Biochemist: The target is an ArpU family transcriptional regulator from Bacillaceae: MNQLSFLNTSISKEAKRQAEKLMSRYKVLDALIESRKLDLEPRMTQNPEPSEIQRGNQFYSSVENTVMTEFEIEEYVRTKRKLSLIYDSLKPEQQKIWDHRYINGKYDTDVHYDLDIRRRTYYRLKREMVAIVAESFGFNENKISGTK

The starting design is a 77-residue minibinder: EEEEEEEEEEELEEEEEELLEMMRELFLQQQLYAVEIAENPDGEDNEENVRIYNQLRPRLKEVMVAYIEVKRIRQQQ

Modelled complex:
Amino acid sequence: MNQLSFLNTSISKEAKRQAEKLMSRYKVLDALIESRKLDLEPRMTQNPEPSEIQRGNQFYSSVENTVMTEFEIEEYVRTKRKLSLIYDSLKPEQQKIWDHRYINGKYDTDVHYDLDIRRRTYYRLKREMVAIVAESFGFNENKISGTK
Amino acid sequence: EEEEEEEEEEELEEEEEELLEMMRELFLQQQLYAVEIAENPDGEDNEENVRIYNQLRPRLKEVMVAYIEVKRIRQQQ
């Protein structure tokens, strides 16, 4: 899986940022899923945005809100499943980097020091892992190494 | 005629798939903006990010309504 030294050259800055955002979101996906399941219970949802004076056919149906909520749950589950598959396929050191950097929110300098990983090796492992996430979610589909 | 009906069903199937893909992309973008806003509330682009996030939600609902309608039409067949 590790593509030589130019794995990080096949990733745009934006694709990297998008992948890292999802890796950070991984820790809260279970909570989001459960929260949305609670929203499926019969509840008051008539004022989600009361300052919006939009009336008439602005799609206020409770059926549409239910379908929307079910869709959101399914997509959170899909996102969690994809991230979990990637996480489980990573090297043990990469899993620890994901835990410390993205789940616990520590800075890179603290993580490589705490894990006793040399700086150069740390950044290589991180770049490889982030690239895999970006590829899985299609963040770099228009940016393949040979596009020039 | 029978060929006309088969072609209409193919177009509805393609429309349903396109709408579902649009919903998935819109929701993925919503998630990415939600993370950016939460992690960088003091960032230069925060006001713009919040504005975009708030525009994505009603747009997702709009596409969803169209998707539901296409599914309903196809289920009558």

How does it sit on the target?

Structural biologist: The prediction cannot place it with confidence. All structures and binding effects here are computed, not measured.

Biochemist: Taking the best design so far as the incumbent, what does L32H in the binder's first helix do?

Structural biologist: It is disfavored by the calculation. Histidine is more polar than leucine, but neither design has a reliable pose, so contacts cannot explain the result.

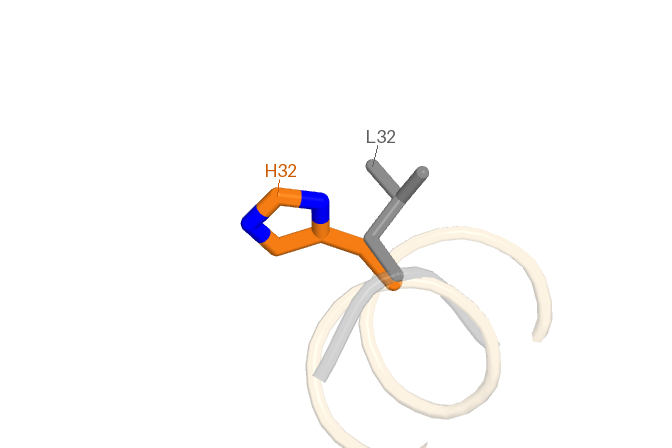
L32H, with the old binder laid onto the new pose, the old side chain gray and the new orange; target residues, blue in close-ups, are too distant to appear. Dashes in these pictures mark polar contacts in a single prediction; only those that persist from model to model count as bonds in the text.

Biochemist: And Q31V, next door?

Structural biologist: That change is predicted to be deleterious. Valine removes an amide and generally suits helices less well, which might matter, but the binder's placement remains uncertain.

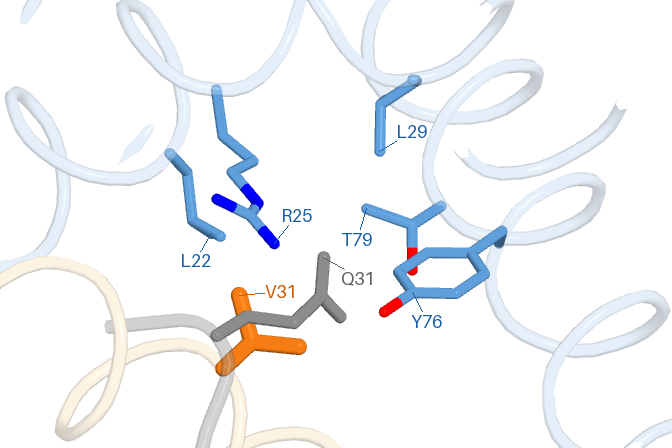
Q31V with target L22, R25, L29, Y76 and T79.

Biochemist: What about V35H, a turn further along?

Structural biologist: The calculation disfavors it. A small hydrophobic side chain becomes a polar ring, with no dependable interface before or after to interpret.

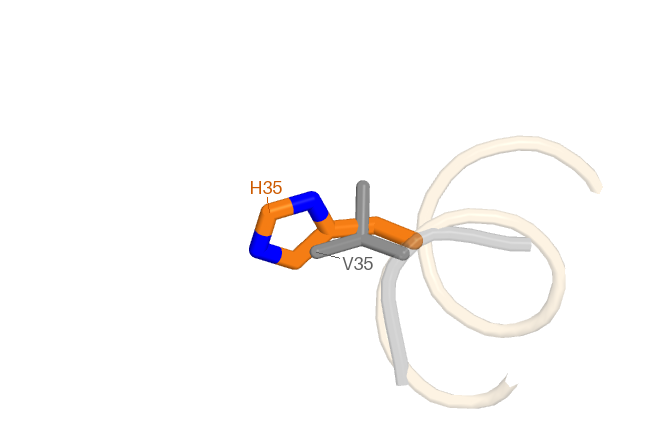
V35H, with the old binder laid onto the new pose and no target residue in range.

Biochemist: How does L32F fare?

Structural biologist: It too is predicted to be deleterious. The larger aromatic side chain leaves the pose unresolved, and the starting design remains the incumbent.

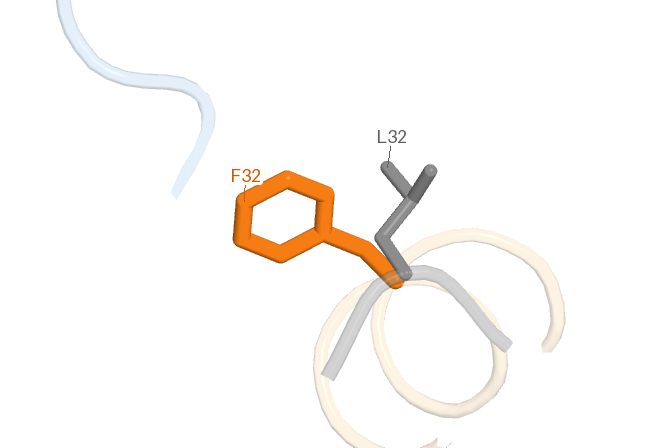
L32F, with the old binder laid onto the new pose and no target residue nearby.

Biochemist: What does L60Y do, in the binder's second helix?

Structural biologist: It is favored by the calculation and becomes the incumbent. The binder now has a defined pose, with its Y60 resting against target M68, F71 and E72 and hydrogen-bonding to that glutamate. A ring tipped with a hydroxyl plausibly suits this hydrophobic patch with an acidic edge.

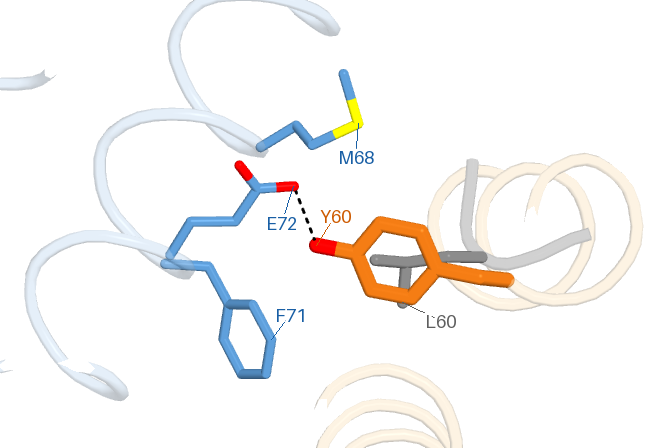
L60Y with target M68, F71 and E72.

Biochemist: And M64K, one turn along that helix?

Structural biologist: This variant is disfavored. Binder M64 lies against target M68 and F71, and with lysine the pose becomes uncertain. A charge is probably hard to accommodate beside those nonpolar side chains.

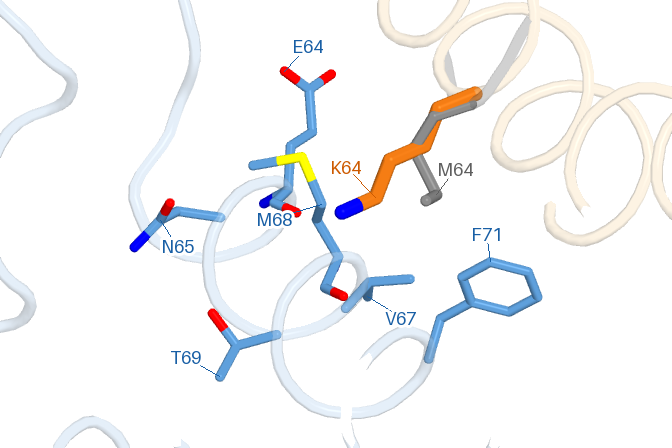
M64K laid onto the incumbent's pose, with target residues including V67, M68 and F71.

Biochemist: What happens with I68V?

Structural biologist: It is predicted to be neutral and is not carried forward. Binder I68, in the second helix, touches target E64 and V67. The shorter valine keeps only V67, suggesting that the E64 contact contributes little.

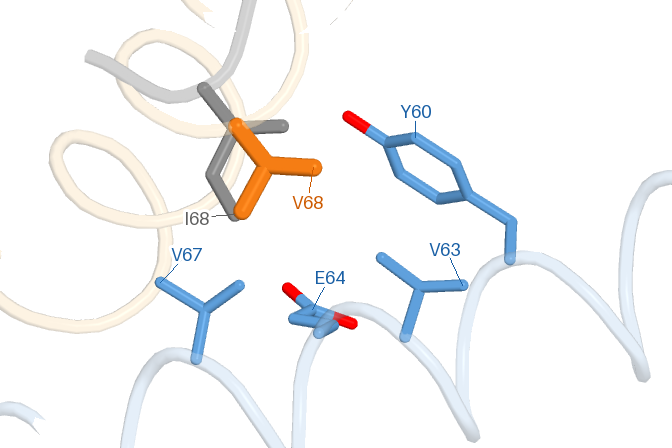
I68V with target Y60, V63, E64 and V67.

Biochemist: Back in the first helix, what about R24Y?

Structural biologist: The calculation strongly disfavors it. Binder R24 lies along target F71 and E75 and forms a salt bridge with E75, despite the like charge of target R78 nearby. With tyrosine there is no convincing pose, perhaps because a neutral ring cannot replace that charge pairing.

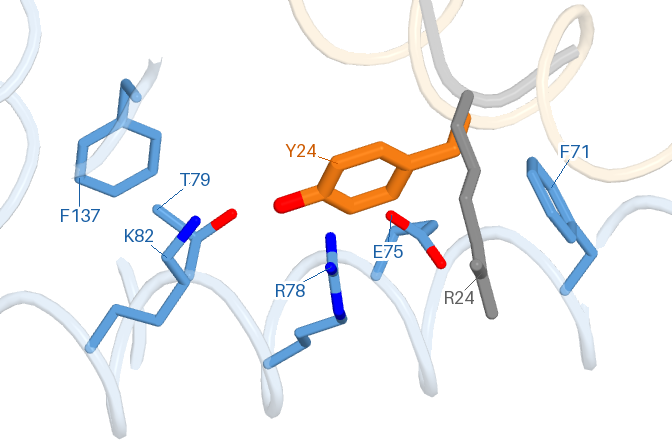
R24Y laid onto the incumbent's pose, with target residues including F71, E75 and R78.

Biochemist: And L28N?

Structural biologist: The predicted effect is deleterious. Binder L28, in the first helix, nestles against target L22 and F139, whereas the variant cannot be placed reliably. Asparagine's polar amide is likely a poor partner for those hydrophobic residues.

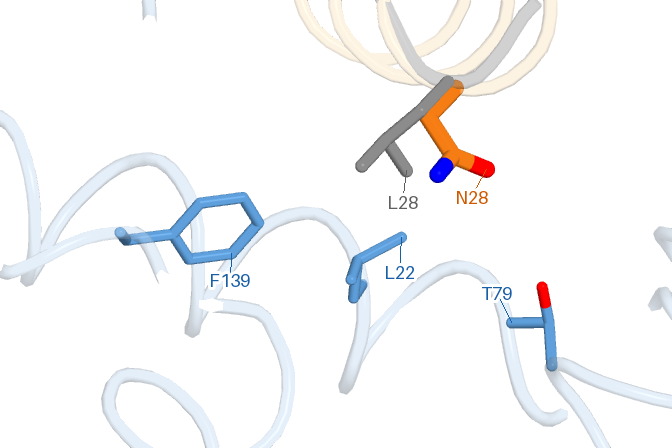
L28N laid onto the incumbent's pose, with target L22, T79 and F139.

Biochemist: How about the neighboring change, F27R?

Structural biologist: It is disfavored as well. Binder F27 contacts target F71, E72, E75 and Y76, and arginine leaves the docking uncertain. The glutamates might seem inviting for a positive charge, but the ring's fit among the aromatic residues apparently matters more.

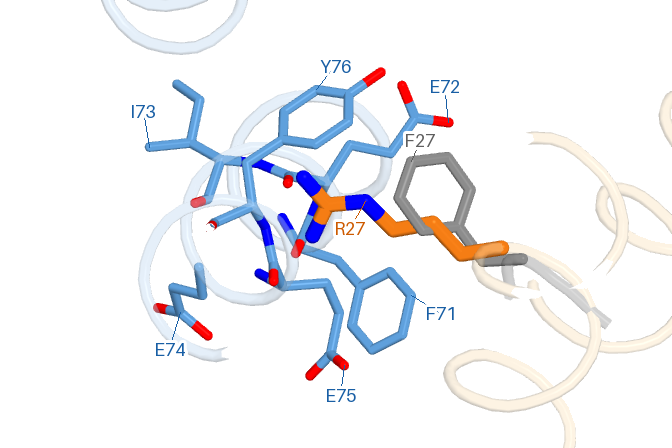
F27R laid onto the incumbent's pose, with target residues including F71, E72, E75 and Y76.

Biochemist: What does A34E do?

Structural biologist: It is predicted to be strongly beneficial. Alanine at this first-helix position makes no consistent target contact, while glutamate reaches target R25 and forms a salt bridge. It seems to add a charge pair without sacrificing existing packing. The incumbent now carries A34E/L60Y.

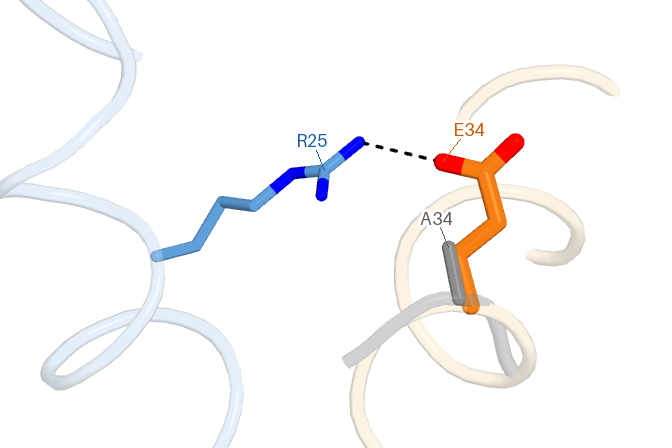
A34E with target R25.

Biochemist: And M23R, earlier in that helix?

Structural biologist: That is strongly disfavored by the calculation. Binder M23 leans on target F71, and confidence in the pose disappears with arginine. Methionine's flexible, nonpolar chain probably covers the ring better than a charged group can.

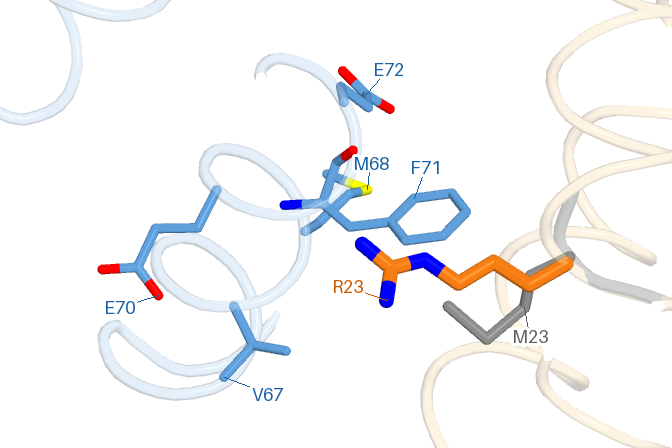
M23R laid onto the incumbent's pose, with target V67, M68, E70, F71 and E72.

Biochemist: What about Y60L, restoring the original residue?

Structural biologist: The reversal is predicted to be strongly deleterious. Of tyrosine's target partners M68, F71 and E72, leucine retains only M68, and the hydrogen bond is gone. Binder K61 also loses target M68, while binder M64 trades target F71 for E64. Tyrosine may therefore help seat the surrounding helix.

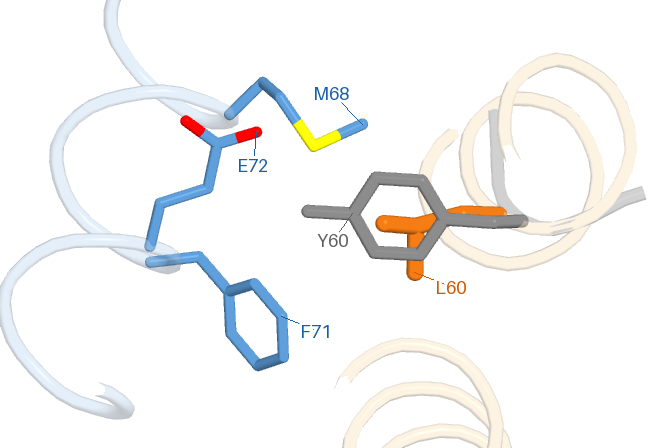
Y60L with target M68, F71 and E72.

Biochemist: How does I68V fare now that the binder has E34?

Structural biologist: Again the prediction is neutral, so isoleucine stays. As before, valine keeps the contact with target V67 and gives up target E64 at no evident cost.

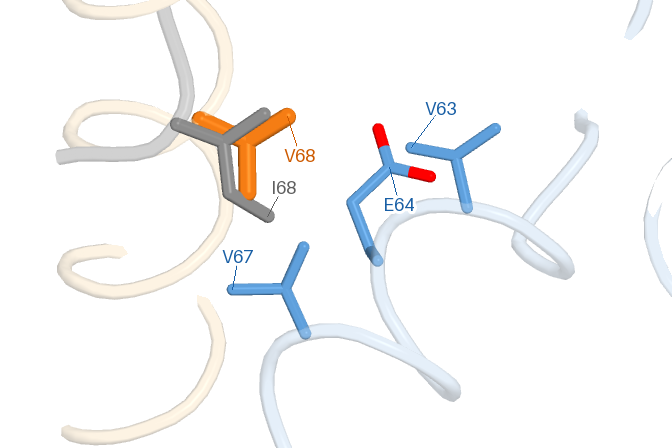
I68V with target V63, E64 and V67.

Biochemist: And Y60R?

Structural biologist: The calculation strongly disfavors this variant. Arginine still touches target M68 and forms a salt bridge with E72, but lacks tyrosine's contact with F71. Binder L20 also loses target F71, and binder K61 leaves target M68 for a salt bridge with target E64. The new charge pairs apparently cannot make up for the lost packing.

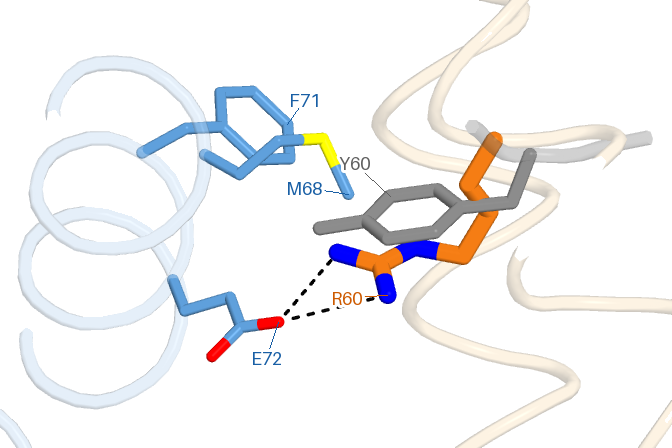
Y60R with target M68, F71 and E72.

Biochemist: What about the opposite charge, Y60E?

Structural biologist: It is also predicted to be strongly deleterious, and no trustworthy pose remains. Glutamate removes the ring that meets target M68 and F71, and would probably repel target E72, tyrosine's hydrogen-bond partner.

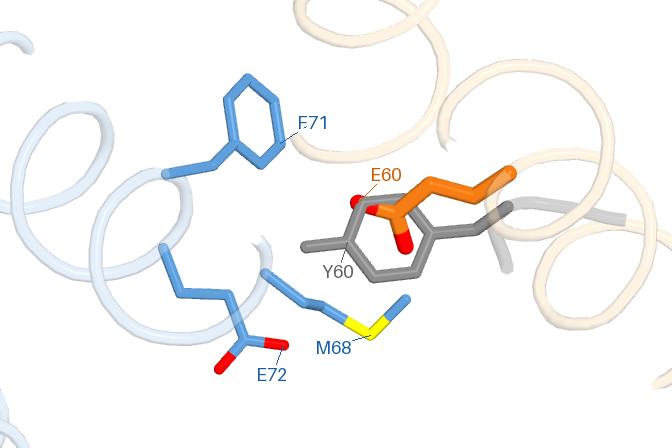
Y60E with target M68, F71 and E72.

Biochemist: What does L32I do in the first helix?

Structural biologist: It is favored and joins the incumbent. Both side chains contact target Q18, K21, L22 and F139, so the immediate partners do not explain the gain. Elsewhere, binder L28 picks up target F137, and binder E39 forms a salt bridge with target K21. Isoleucine's different branching may subtly reseat the helix.

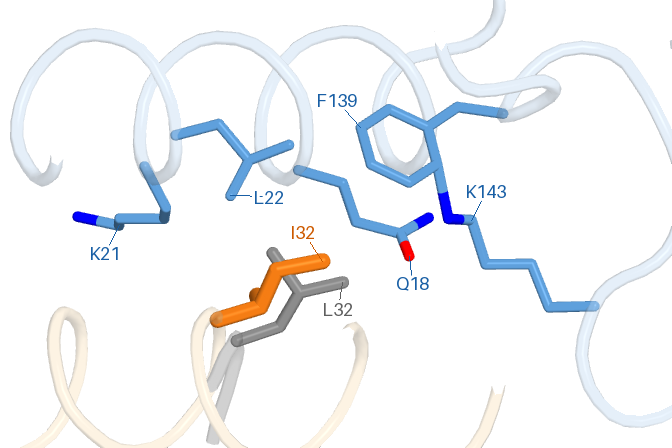
L32I with target Q18, K21, L22, F139 and K143.

Biochemist: And E69H, in the second helix?

Structural biologist: It is predicted to be neutral and is not kept. Neither side chain engages the target consistently, which probably explains the indifference.

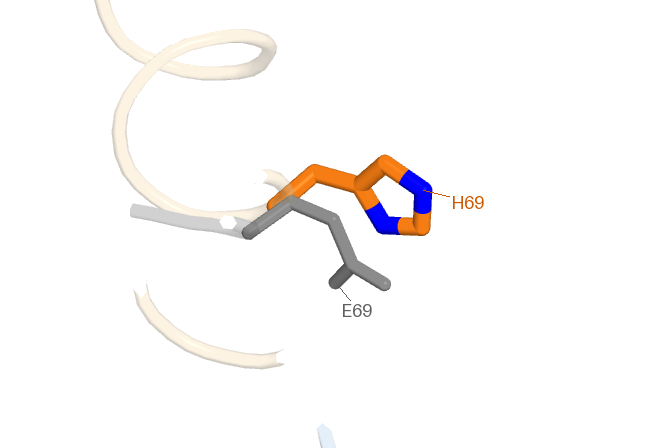
E69H, with no target residue close enough to draw.

Biochemist: Which design comes out best overall?

Structural biologist: The one carrying L32I/A34E/L60Y, which has a confidently predicted interface and is strongly favored over the start. Its sequence is: EEEEEEEEEEELEEEEEELLEMMRELFLQQQIYEVEIAENPDGEDNEENVRIYNQLRPRYKEVMVAYIEVKRIRQQQ

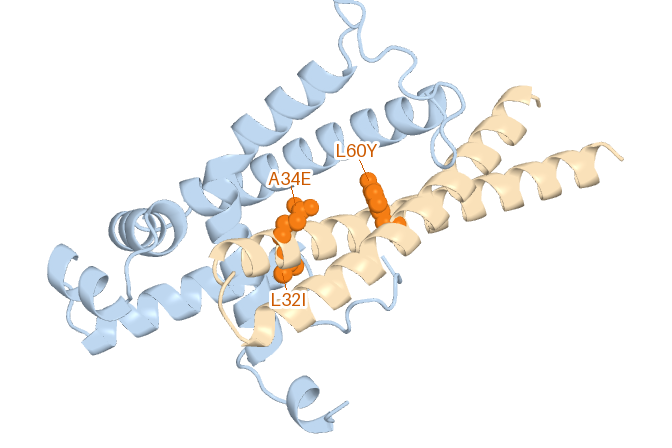
The final complex, with the target pale blue, the binder pale orange and the L32I/A34E/L60Y side chains as orange spheres.

Biochemist: So what does this target want from a binder?

Structural biologist: The predictions favor covering two hydrophobic patches and pairing the charges around them. At the patch around target M68 and F71, binder position 60 does best with tyrosine, which offers both a ring and a hydrogen bond to target E72. Binder L20, M23 and M64 add nonpolar packing, F27 supplies an aromatic ring beside target Y76, and binder R24 provides a positive partner for target E75.

At the patch around target L22 and F139, the favored design uses aliphatic side chains, leucine at binder position 28 and isoleucine at 32. The basic rim beside it is met by acids: binder E34 pairs with target R25, and binder E36 and E39 with target K21. Of those acids, only E34 has its benefit isolated by a variant. Binder Q29 and Q31 add hydrogen bonds to target Q18 and R25, respectively, while binder V35 lies against target K21 and R25.

The calculations argue against positive charges at binder positions 23, 27 and 64, asparagine at 28, tyrosine at 24, and leucine or either charge at 60. Q31V, L32H, L32F and V35H are also disfavored, though that evidence comes only from the unplaced starting design. Valine at 68 and histidine at 69 are tolerated. Overall, the predictions favor a salt bridge that adds to the hydrophobic packing over one that comes at its expense.